# Interface mutations in a 78-residue minibinder against a DUF1876 domain-containing protein

## Target, site and starting design

The target is a DUF1876 domain-containing protein from Actinomadura; the sequence shown may be one domain of it. The binding outcomes below, like the structures behind them, are computed from modeled complexes of target and binder and are not measured.

Target sequence: METSYSFTTVRVDPDGTSHISVHLIPDRQMSVYCSDGGHRAQIAFIHAGANVTITPTNPESPTAEDLVTARRLAELFGRYAAEVERLHTLNGTSTPRESAA

Starting binder sequence: SKKKEKFLKKVEKAHDKAVKKLKKERPDLKEDEKAQLKFAVEDEEGTIYIIVKEASLKSLKRVKKDILKNVEKMMDLN

Folding the sequences together gives this model.
Amino acid sequence: METSYSFTTVRVDPDGTSHISVHLIPDRQMSVYCSDGGHRAQIAFIHAGANVTITPTNPESPTAEDLVTARRLAELFGRYAAEVERLHTLNGTSTPRESAA
Amino acid sequence: SKKKEKFLKKVEKAHDKAVKKLKKERPDLKEDEKAQLKFAVEDEEGTIYIIVKEASLKSLKRVKKDILKNVEKMMDLN
Repeated sequence: METSYSFTTVRVDPDGTSHISVHLIPDRQMSVYCSDGGHRAQIAFIHAGANVTITPTNPESPTAEDLVTARRLAELFGRYAAEVERLHTLNGTSTPRESAA
Repeated sequence: SKKKEKFLKKVEKAHDKAVKKLKKERPDLKEDEKAQLKFAVEDEEGTIYIIVKEASLKSLKRVKKDILKNVEKMMDLN
């Protein structure tokens, strides 16, 4: 069983512009937590030295656009979970006895 | 391209050098113990790539492969 990891890459162009890539490959030790009933909205992903945080533009008084963005993120994570399930199922169906109709 | 392949080999060498340095600095590091590794490479155009990772020794081969793929992707950003 391979151990999970993370890494971050920063590309700095000659004019000083930066690009950041964060790559998370989580295991059961990844902490994902969301604010619950407090005065600020936040979700955080913490794994292997990486801490990725999403907040509204105004965490204490989210805008209408913040709400649209949050709902879109929820939809896309739902689609991600479905893609993971689909690929997991495909790996199971590569067994010859599963291909009999 | 030849230019991209040459730079990716430079990144691979920098990664391997950083691993050797980490093992010298932490000879007590266990195979499943995670440690932070960082290194930087500069291409011919002055673009600098800084890589920071946390991984175990036993995952280093896969981590190296993923880093190289990610650097290649980031070379195409504009």

The site centers on the target strand running from Tyr5 to Asp13, with His19 to Ile25 of a neighboring strand beside it and loop residues such as Glu2, Thr3, Ser4, Ala48 and Gly49 at its rim. The starting binder meets it with two elements. Its second strand (Thr47 to Glu54) pairs backbone to backbone with target residues Ser6, Thr8, Val10 and Val12. Its second helix (from about Ser59 to Met75) lays side chains over target residues Tyr5, Phe7, Thr9 and His19. Each round applies one or more mutations to the current lead, which is replaced only when the prediction improves.

## Round 1: D66E and L77V

The mutations D66E and L77V are together predicted to be tolerated, and the starting design stays the current lead. Binder Asp66, in helix 2, hydrogen-bonds to target Tyr5 and packs against Tyr5 and Phe7; Glu66 keeps only the Phe7 contact. Binder Leu77, in the loop after the helix, packs against target His19 and bonds to Arg11 through its backbone, whereas Val77 holds no lasting contact. The backbone pairing of binder Glu54 with target Ser6 also disappears. These losses do not explain an unchanged prediction.

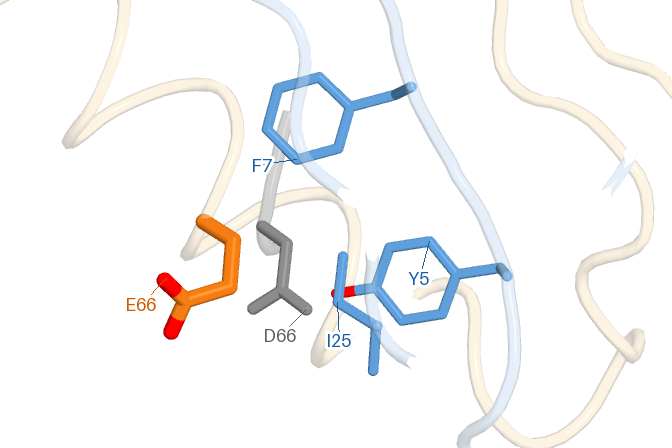
Close-up of D66E, with the old side chain gray, the new one orange and target residues Tyr5, Phe7 and Ile25 blue. Throughout, dashed lines are the polar contacts of just the one model drawn; the text follows the consensus of the predictions, so the two can differ.

## Round 2: K34L, D66L and N70H

Combining K34L, D66L and N70H is predicted to weaken binding, so the lead is unchanged. In the lead, binder Lys34 hydrogen-bonds to the backbone of target Ser4, Asp66 bonds to Tyr5, and Asn70 bonds to Thr9 and Ser21 while packing against Phe7. The variant's placement is too uncertain to read new contacts. Leucine cannot replace the side-chain hydrogen bonds at 34 or 66, which may contribute, but the three mutations are not separated.

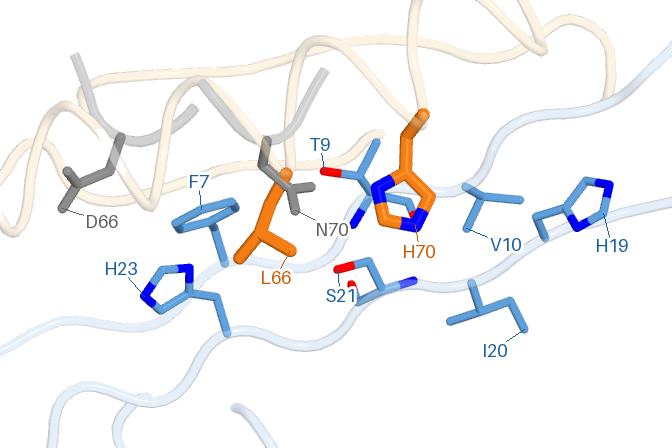
Close-up of N70H and D66L, laid onto the earlier design's pose, with target residues Phe7, Thr9, Val10, His19, Ile20, Ser21 and His23.

## Round 3: A55T and N78S

With A55T and N78S, predicted affinity is essentially unchanged, and the lead stays. Binder Ala55, at the end of strand 2, only grazes target Tyr5, and Thr55 does the same. Asn78, near the binder's C-terminus, lightly touches target Arg11; Ser78 does not hold that contact. The modeled pose shifts, so that binder Thr47 and Tyr49, rather than Ile48, pair with target Val12 and Val10. Both mutated side chains make slight contacts to begin with, which may be why little changes.

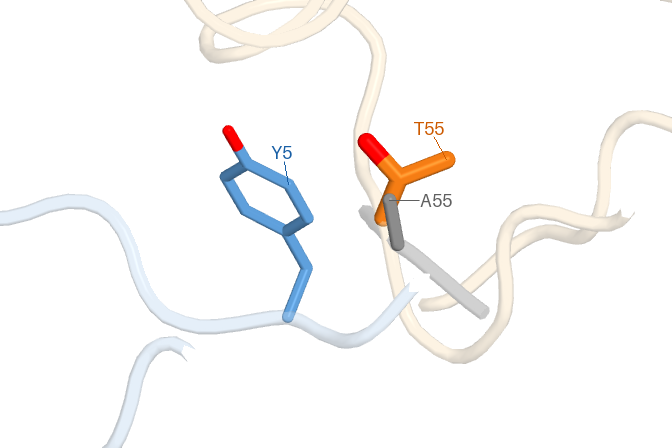
Close-up of A55T, with target residue Tyr5.

## Round 4: K34Y and S59L

K34Y and S59L, made together, are predicted to be neutral, and neither is carried forward. Tyr34 keeps the binder's side-chain hydrogen bond to the backbone of target Ser4 and adds packing against Ser4 and Ala48. At the start of helix 2, Ser59 merely brushes target Thr3, while Leu59 packs against Ser4 and Tyr5. Elsewhere, binder Glu54 loses its bond to the backbone of target Gly49, and the backbone of Met75 loses its bond to Arg11. Gains and losses may simply offset one another.

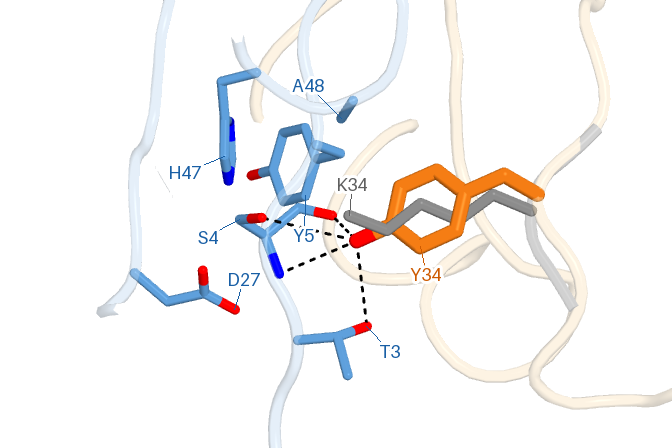
Close-up of K34Y, with target residues Thr3, Ser4, Tyr5, Asp27, His47 and Ala48.

## Round 5: E54K, K58L and D66E

The set E54K, K58L and D66E leaves predicted affinity about where it was, and the lead stands. Binder Glu54 pairs with target Ser6 through its backbone, bonds to the backbone of Gly49 through its side chain and packs against Ala48; Lys54 retains only the Ala48 packing. Residue 58, in helix 2, moves from a light touch on target Thr3 to one on Met1. Glu66 again gives up the Tyr5 bond and keeps Phe7, and the strand pairing shifts as in round 3. The result suggests that a negative charge at 54 is not essential.

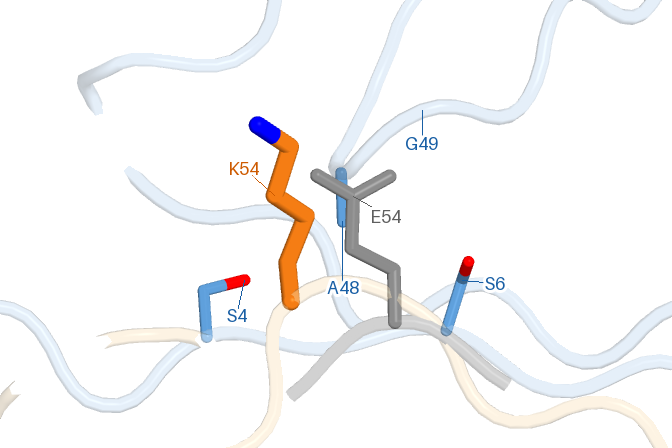
Close-up of E54K, with target residues Ser4, Ser6, Ala48 and Gly49.

## Round 6: E54M and D66M

E54M and D66M as a pair are predicted to weaken binding, and the lead is kept. The mutations replace the binder's Glu54, with its contacts to target Ser6, Ala48 and Gly49, and Asp66, with its bond to Tyr5. The model finds no placement firm enough to show what the methionines do. Both swaps exchange a charged side chain for a greasy one that cannot form the same hydrogen bonds, a plausible cost that cannot be assigned to either position.

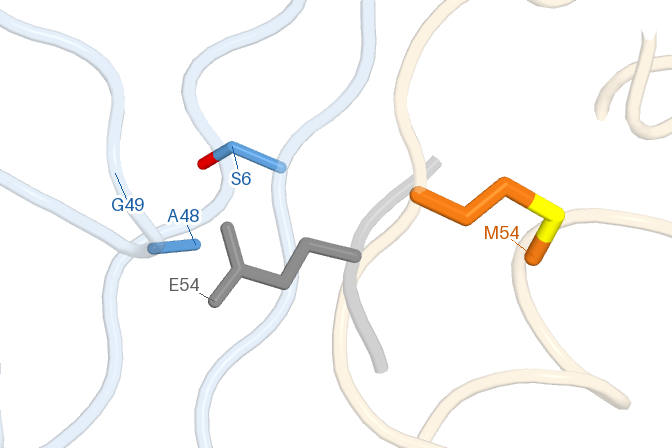
Close-up of E54M, with target residues Ser6, Ala48 and Gly49.

## Round 7: E31L and K58N

For E31L together with K58N, predicted affinity decreases, and the lead does not change. Binder Glu31 sits in a loop without a lasting target contact, and Lys58 only skims target Thr3. The variant's pose is unreliable, so its contacts cannot be compared. Nothing in the lead's interface explains the loss.

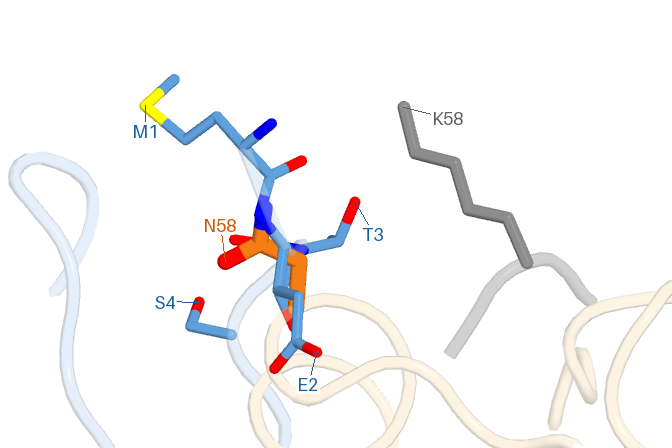
Close-up of K58N, laid onto the earlier design's pose, with target residues Met1, Glu2, Thr3 and Ser4.

## Round 8: S59Y and D76Q

S59Y and D76Q are jointly predicted to be tolerated, with no gain that would displace the lead. Tyr59 turns the binder's faint touch on target Thr3 into real packing. Gln76, near the end of helix 2, grazes target Arg11 just as Asp76 does. Extra bulk at 59 appears to add little, perhaps because this contact lies at the rim of the site.

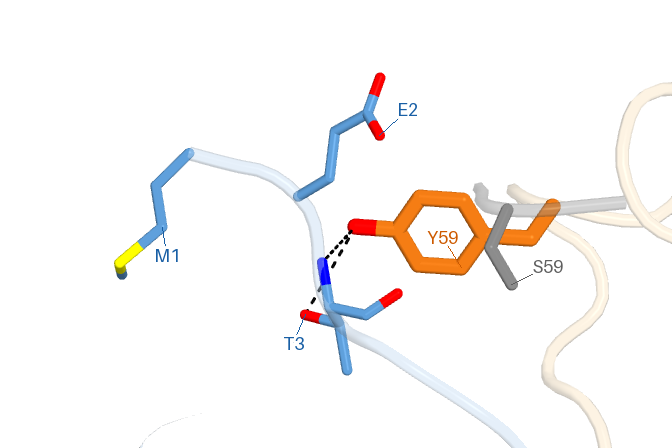
Close-up of S59Y, with target residues Met1, Glu2 and Thr3.

## Round 9: E45F

The single mutation E45F produces no meaningful change in predicted affinity, and the lead remains. Binder Glu45, in the loop before strand 2, lightly touches target Pro14; Phe45 instead bonds to Arg11 through its backbone. Binder Asp43 gains a salt bridge with Arg11, and Thr47 takes over from Ile48 in pairing with target Val12. That new salt bridge may compensate for the negative charge removed at 45.

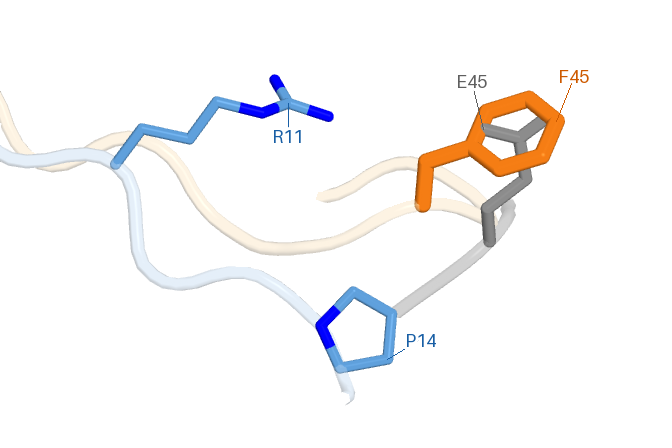
Close-up of E45F, with target residues Arg11 and Pro14.

## Round 10: I51T and R62W

I51T and R62W together are predicted to strengthen binding, and the design carrying both becomes the current lead. In strand 2, binder Ile51 packs against target Thr9, while Thr51 pairs with Thr8 through its backbone. In helix 2, Arg62 has a salt bridge with target Glu2, a bond to the backbone of Thr3 and packing against Glu2 and Tyr5; Trp62 trades all of this for packing against Thr3. Binder Thr47 and Tyr49 now pair with target Val12 and Val10. The contacts alone do not account for the gain, and the two mutations are not separated.

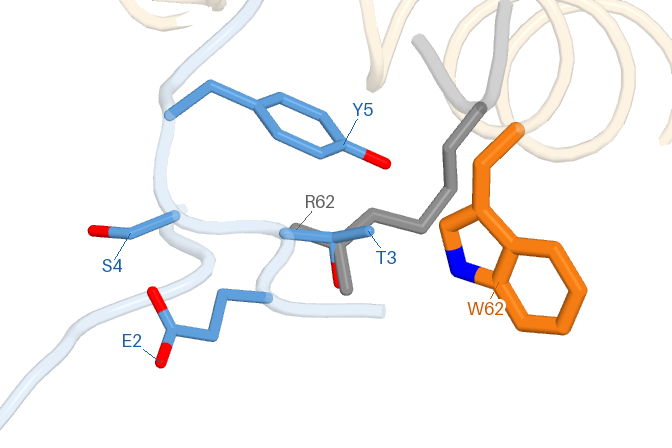
Close-up of R62W, with target residues Glu2, Thr3, Ser4 and Tyr5.

## Round 11: K34I and K58I

Applied to the new lead, K34I and K58I are predicted to be severely damaging, and the lead is retained. Here binder Lys34 only grazes target Ser4, and Lys58 only grazes Met1. No dependable pose emerges for the isoleucines. The loss of two positively charged, polar side chains may matter, although such slight contacts explain little of so large an effect.

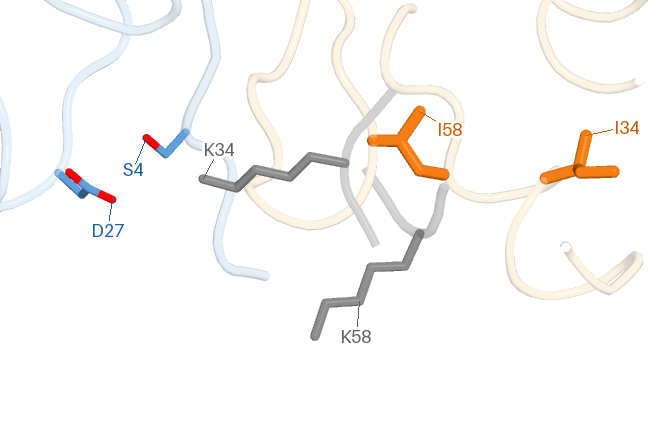
Close-up of K58I and K34I, laid onto the earlier design's pose, with target residues Ser4 and Asp27.

## Round 12: E45K and V52P

Introducing E45K and V52P sharply decreases predicted affinity, and the lead holds. Binder Glu45 lightly touches target Arg11, Asp13 and Pro14, while Val52, within strand 2, packs against Phe7. The variant's placement is unresolved. Proline lacks the backbone N–H that strands use for pairing, so V52P is a likely contributor, but E45K is not ruled out.

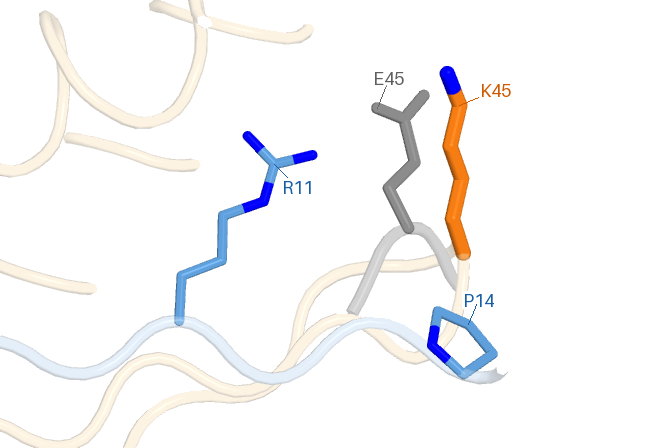
Close-up of E45K, with target residues Arg11 and Pro14.

## Round 13: A55Q and M75L

A55Q and M75L in combination are predicted to weaken binding strongly, leaving the lead in place. Binder Ala55 now packs against target Tyr5, and Met75 lightly touches Arg11. The model offers no trustworthy view of the replacements. Glutamine is much larger than alanine and may crowd Tyr5, whereas the smaller threonine is tolerated in round 3; the part played by M75L remains unknown.

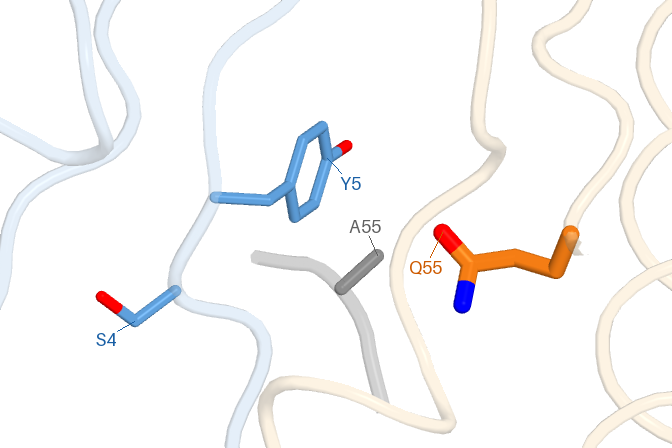
Close-up of A55Q, laid onto the earlier design's pose, with target residues Ser4 and Tyr5.

## Round 14: I67T

Alone, I67T is predicted to be highly damaging, so Ile67 stays in the lead. This helix 2 residue packs against target Phe7, and no clear pose is obtained once it becomes threonine. Because this is the only mutation, the loss belongs to it. Threonine is smaller and more polar than isoleucine, and so probably a poorer partner for an aromatic ring.

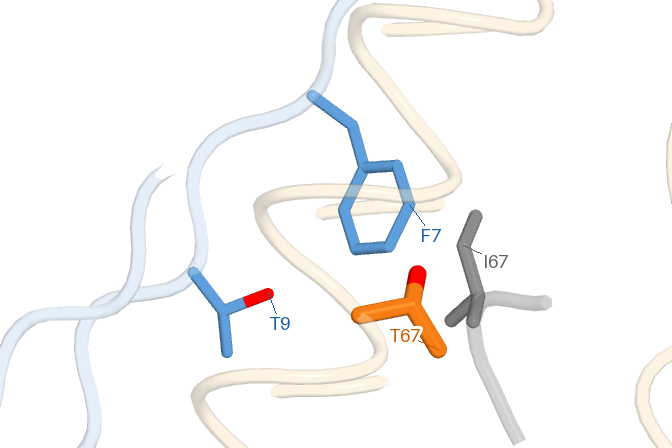
Close-up of I67T, laid onto the earlier design's pose, with target residues Phe7 and Thr9.

## Round 15: T47S, I48V and E54N

T47S, I48V and E54N are collectively predicted to be advantageous, and all three enter the current lead. Binder Ser47 preserves the backbone pairing with target Val12, Val48 packs against Thr9 as well as Arg11, and Asn54 keeps the packing against Ala48. Binder Tyr49 also gains packing against target Val10, Met75 packs against Arg11, and Asn78 bonds to His19, while Ala55 loses its packing against Tyr5. These added contacts fit the gain, but no single mutation can be credited.

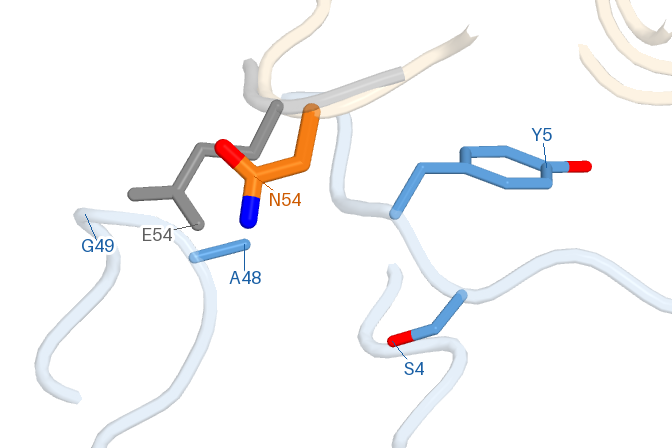
Close-up of E54N, with target residues Ser4, Tyr5, Ala48 and Gly49.

## Round 16: I50A and I67F

The pair I50A and I67F is predicted to weaken binding by a wide margin, and the lead is unaltered. Binder Ile50 packs against target Thr9, but Ala50 only skims Thr8. Ile67 packs against target Phe7, yet Phe67 merely grazes Phe7 and Thr9. Binder Asn70 also loses its bond to Thr9. Alanine may be too small at 50 and phenylalanine too large at 67, though the two effects are not separated.

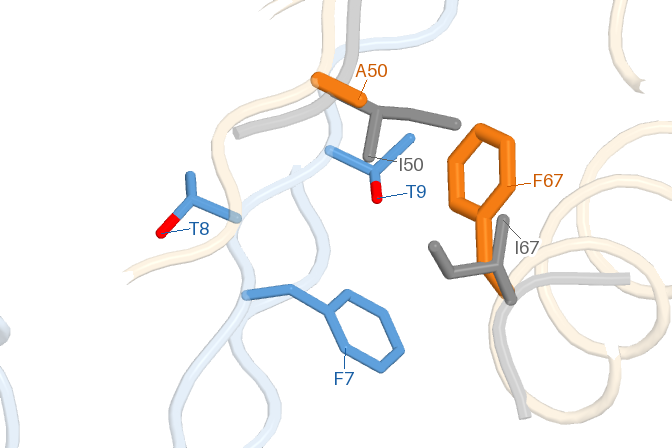
Close-up of I67F and I50A, with target residues Phe7, Thr8 and Thr9.

## Round 17: K53F

With K53F as the only mutation, predicted affinity increases by a large margin, and Phe53 joins the current lead. Binder Lys53, in strand 2, pairs with target Ser6 through its backbone and packs against Gly49; Phe53 packs against Phe7. Binder Lys34 now bonds to target Ser4 and packs against Ala48, and Ser47 bonds to Asp13, although Ser47 gives up its backbone pairing with Val12. The likely benefit is one aromatic side chain meeting another.

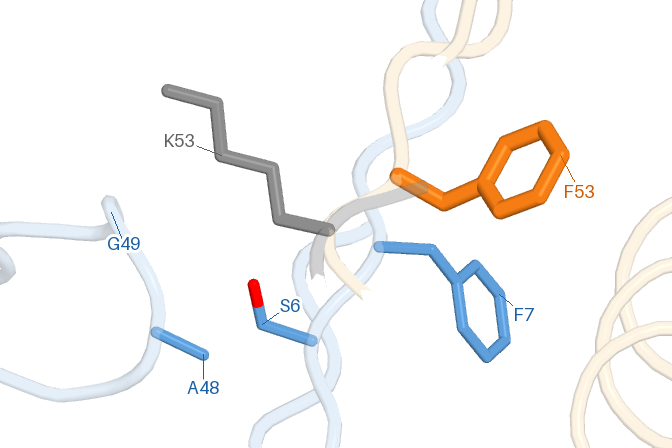
Close-up of K53F, with target residues Ser6, Phe7, Ala48 and Gly49.

## Round 18: V52F, D66N and N70E

V52F, D66N and N70E together are predicted to be severely damaging, and the lead is not replaced. Binder Val52 pairs with target Thr8 through its backbone, Asp66 bonds to Tyr5, and Asn70 bonds to Ser21 and His23 while packing against Phe7 and His23. The variant yields no pose that can be relied on. The added bulk at 52 or the new negative charge at 70 may contribute, but the mutations are not tested apart.

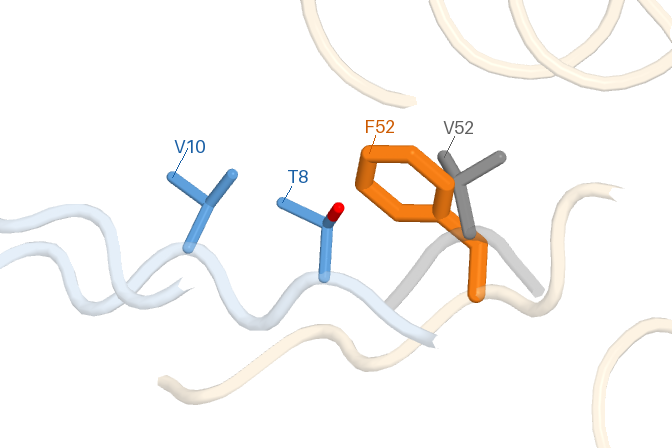
Close-up of V52F, with target residues Thr8 and Val10.

## Overall best design

The best design is the lead from round 17, which carries T47S, I48V, I51T, K53F, E54N and R62W. Its predicted affinity is far higher than that of the starting design.

Final binder sequence: SKKKEKFLKKVEKAHDKAVKKLKKERPDLKEDEKAQLKFAVEDEEGSVYITVFNASLKSLKWVKKDILKNVEKMMDLN

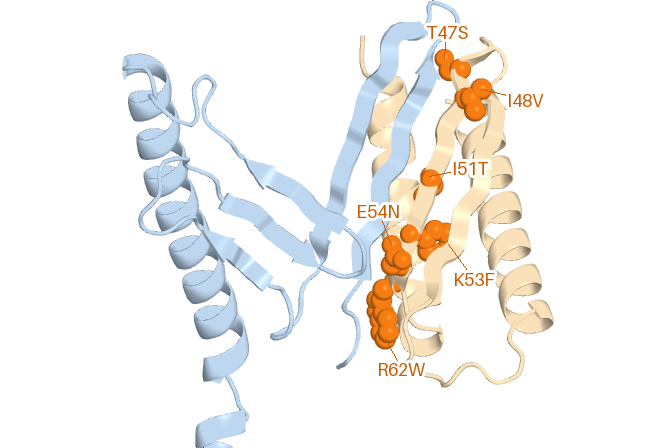
The whole final complex, with the target pale blue, the binder pale orange and the side chains that differ from the start shown as orange spheres.

## What this target wants from a binder

The predictions favor a binder strand that pairs with the target's Ser6 to Val12 edge and a helix that covers Tyr5, Phe7 and His19. The clearest lessons concern target Phe7, because two of them come from single mutations. Position 53 favors an aromatic phenylalanine over lysine, and position 67 favors isoleucine over threonine. Phenylalanine at 67 also fares badly, but only alongside I50A, a pairing that tentatively supports keeping isoleucine at 50 as well.

Polar side chains appear to suit the helix positions facing target Tyr5, Ser21 and His23. At 66, aspartate is the safest choice: glutamate is tolerated in two combinations, while leucine, methionine and asparagine appear only in damaging ones. At 70, asparagine is best kept, since histidine and glutamate both occur in losing sets. Tryptophan at 62 and threonine at 51 arrive together in an improved design, so their separate value is unknown. The same caution applies to serine at 47, valine at 48 and asparagine at 54.

At the rim, position 34 favors lysine or tyrosine, which can hydrogen-bond to target Ser4, over leucine or isoleucine, which occur only in damaging sets. Position 59 accepts leucine or tyrosine without clear benefit. Position 55 tolerates threonine, but glutamine is suspect. Within the pairing strand, proline at 52 is best avoided, and phenylalanine there is doubtful, although both were tested only in company.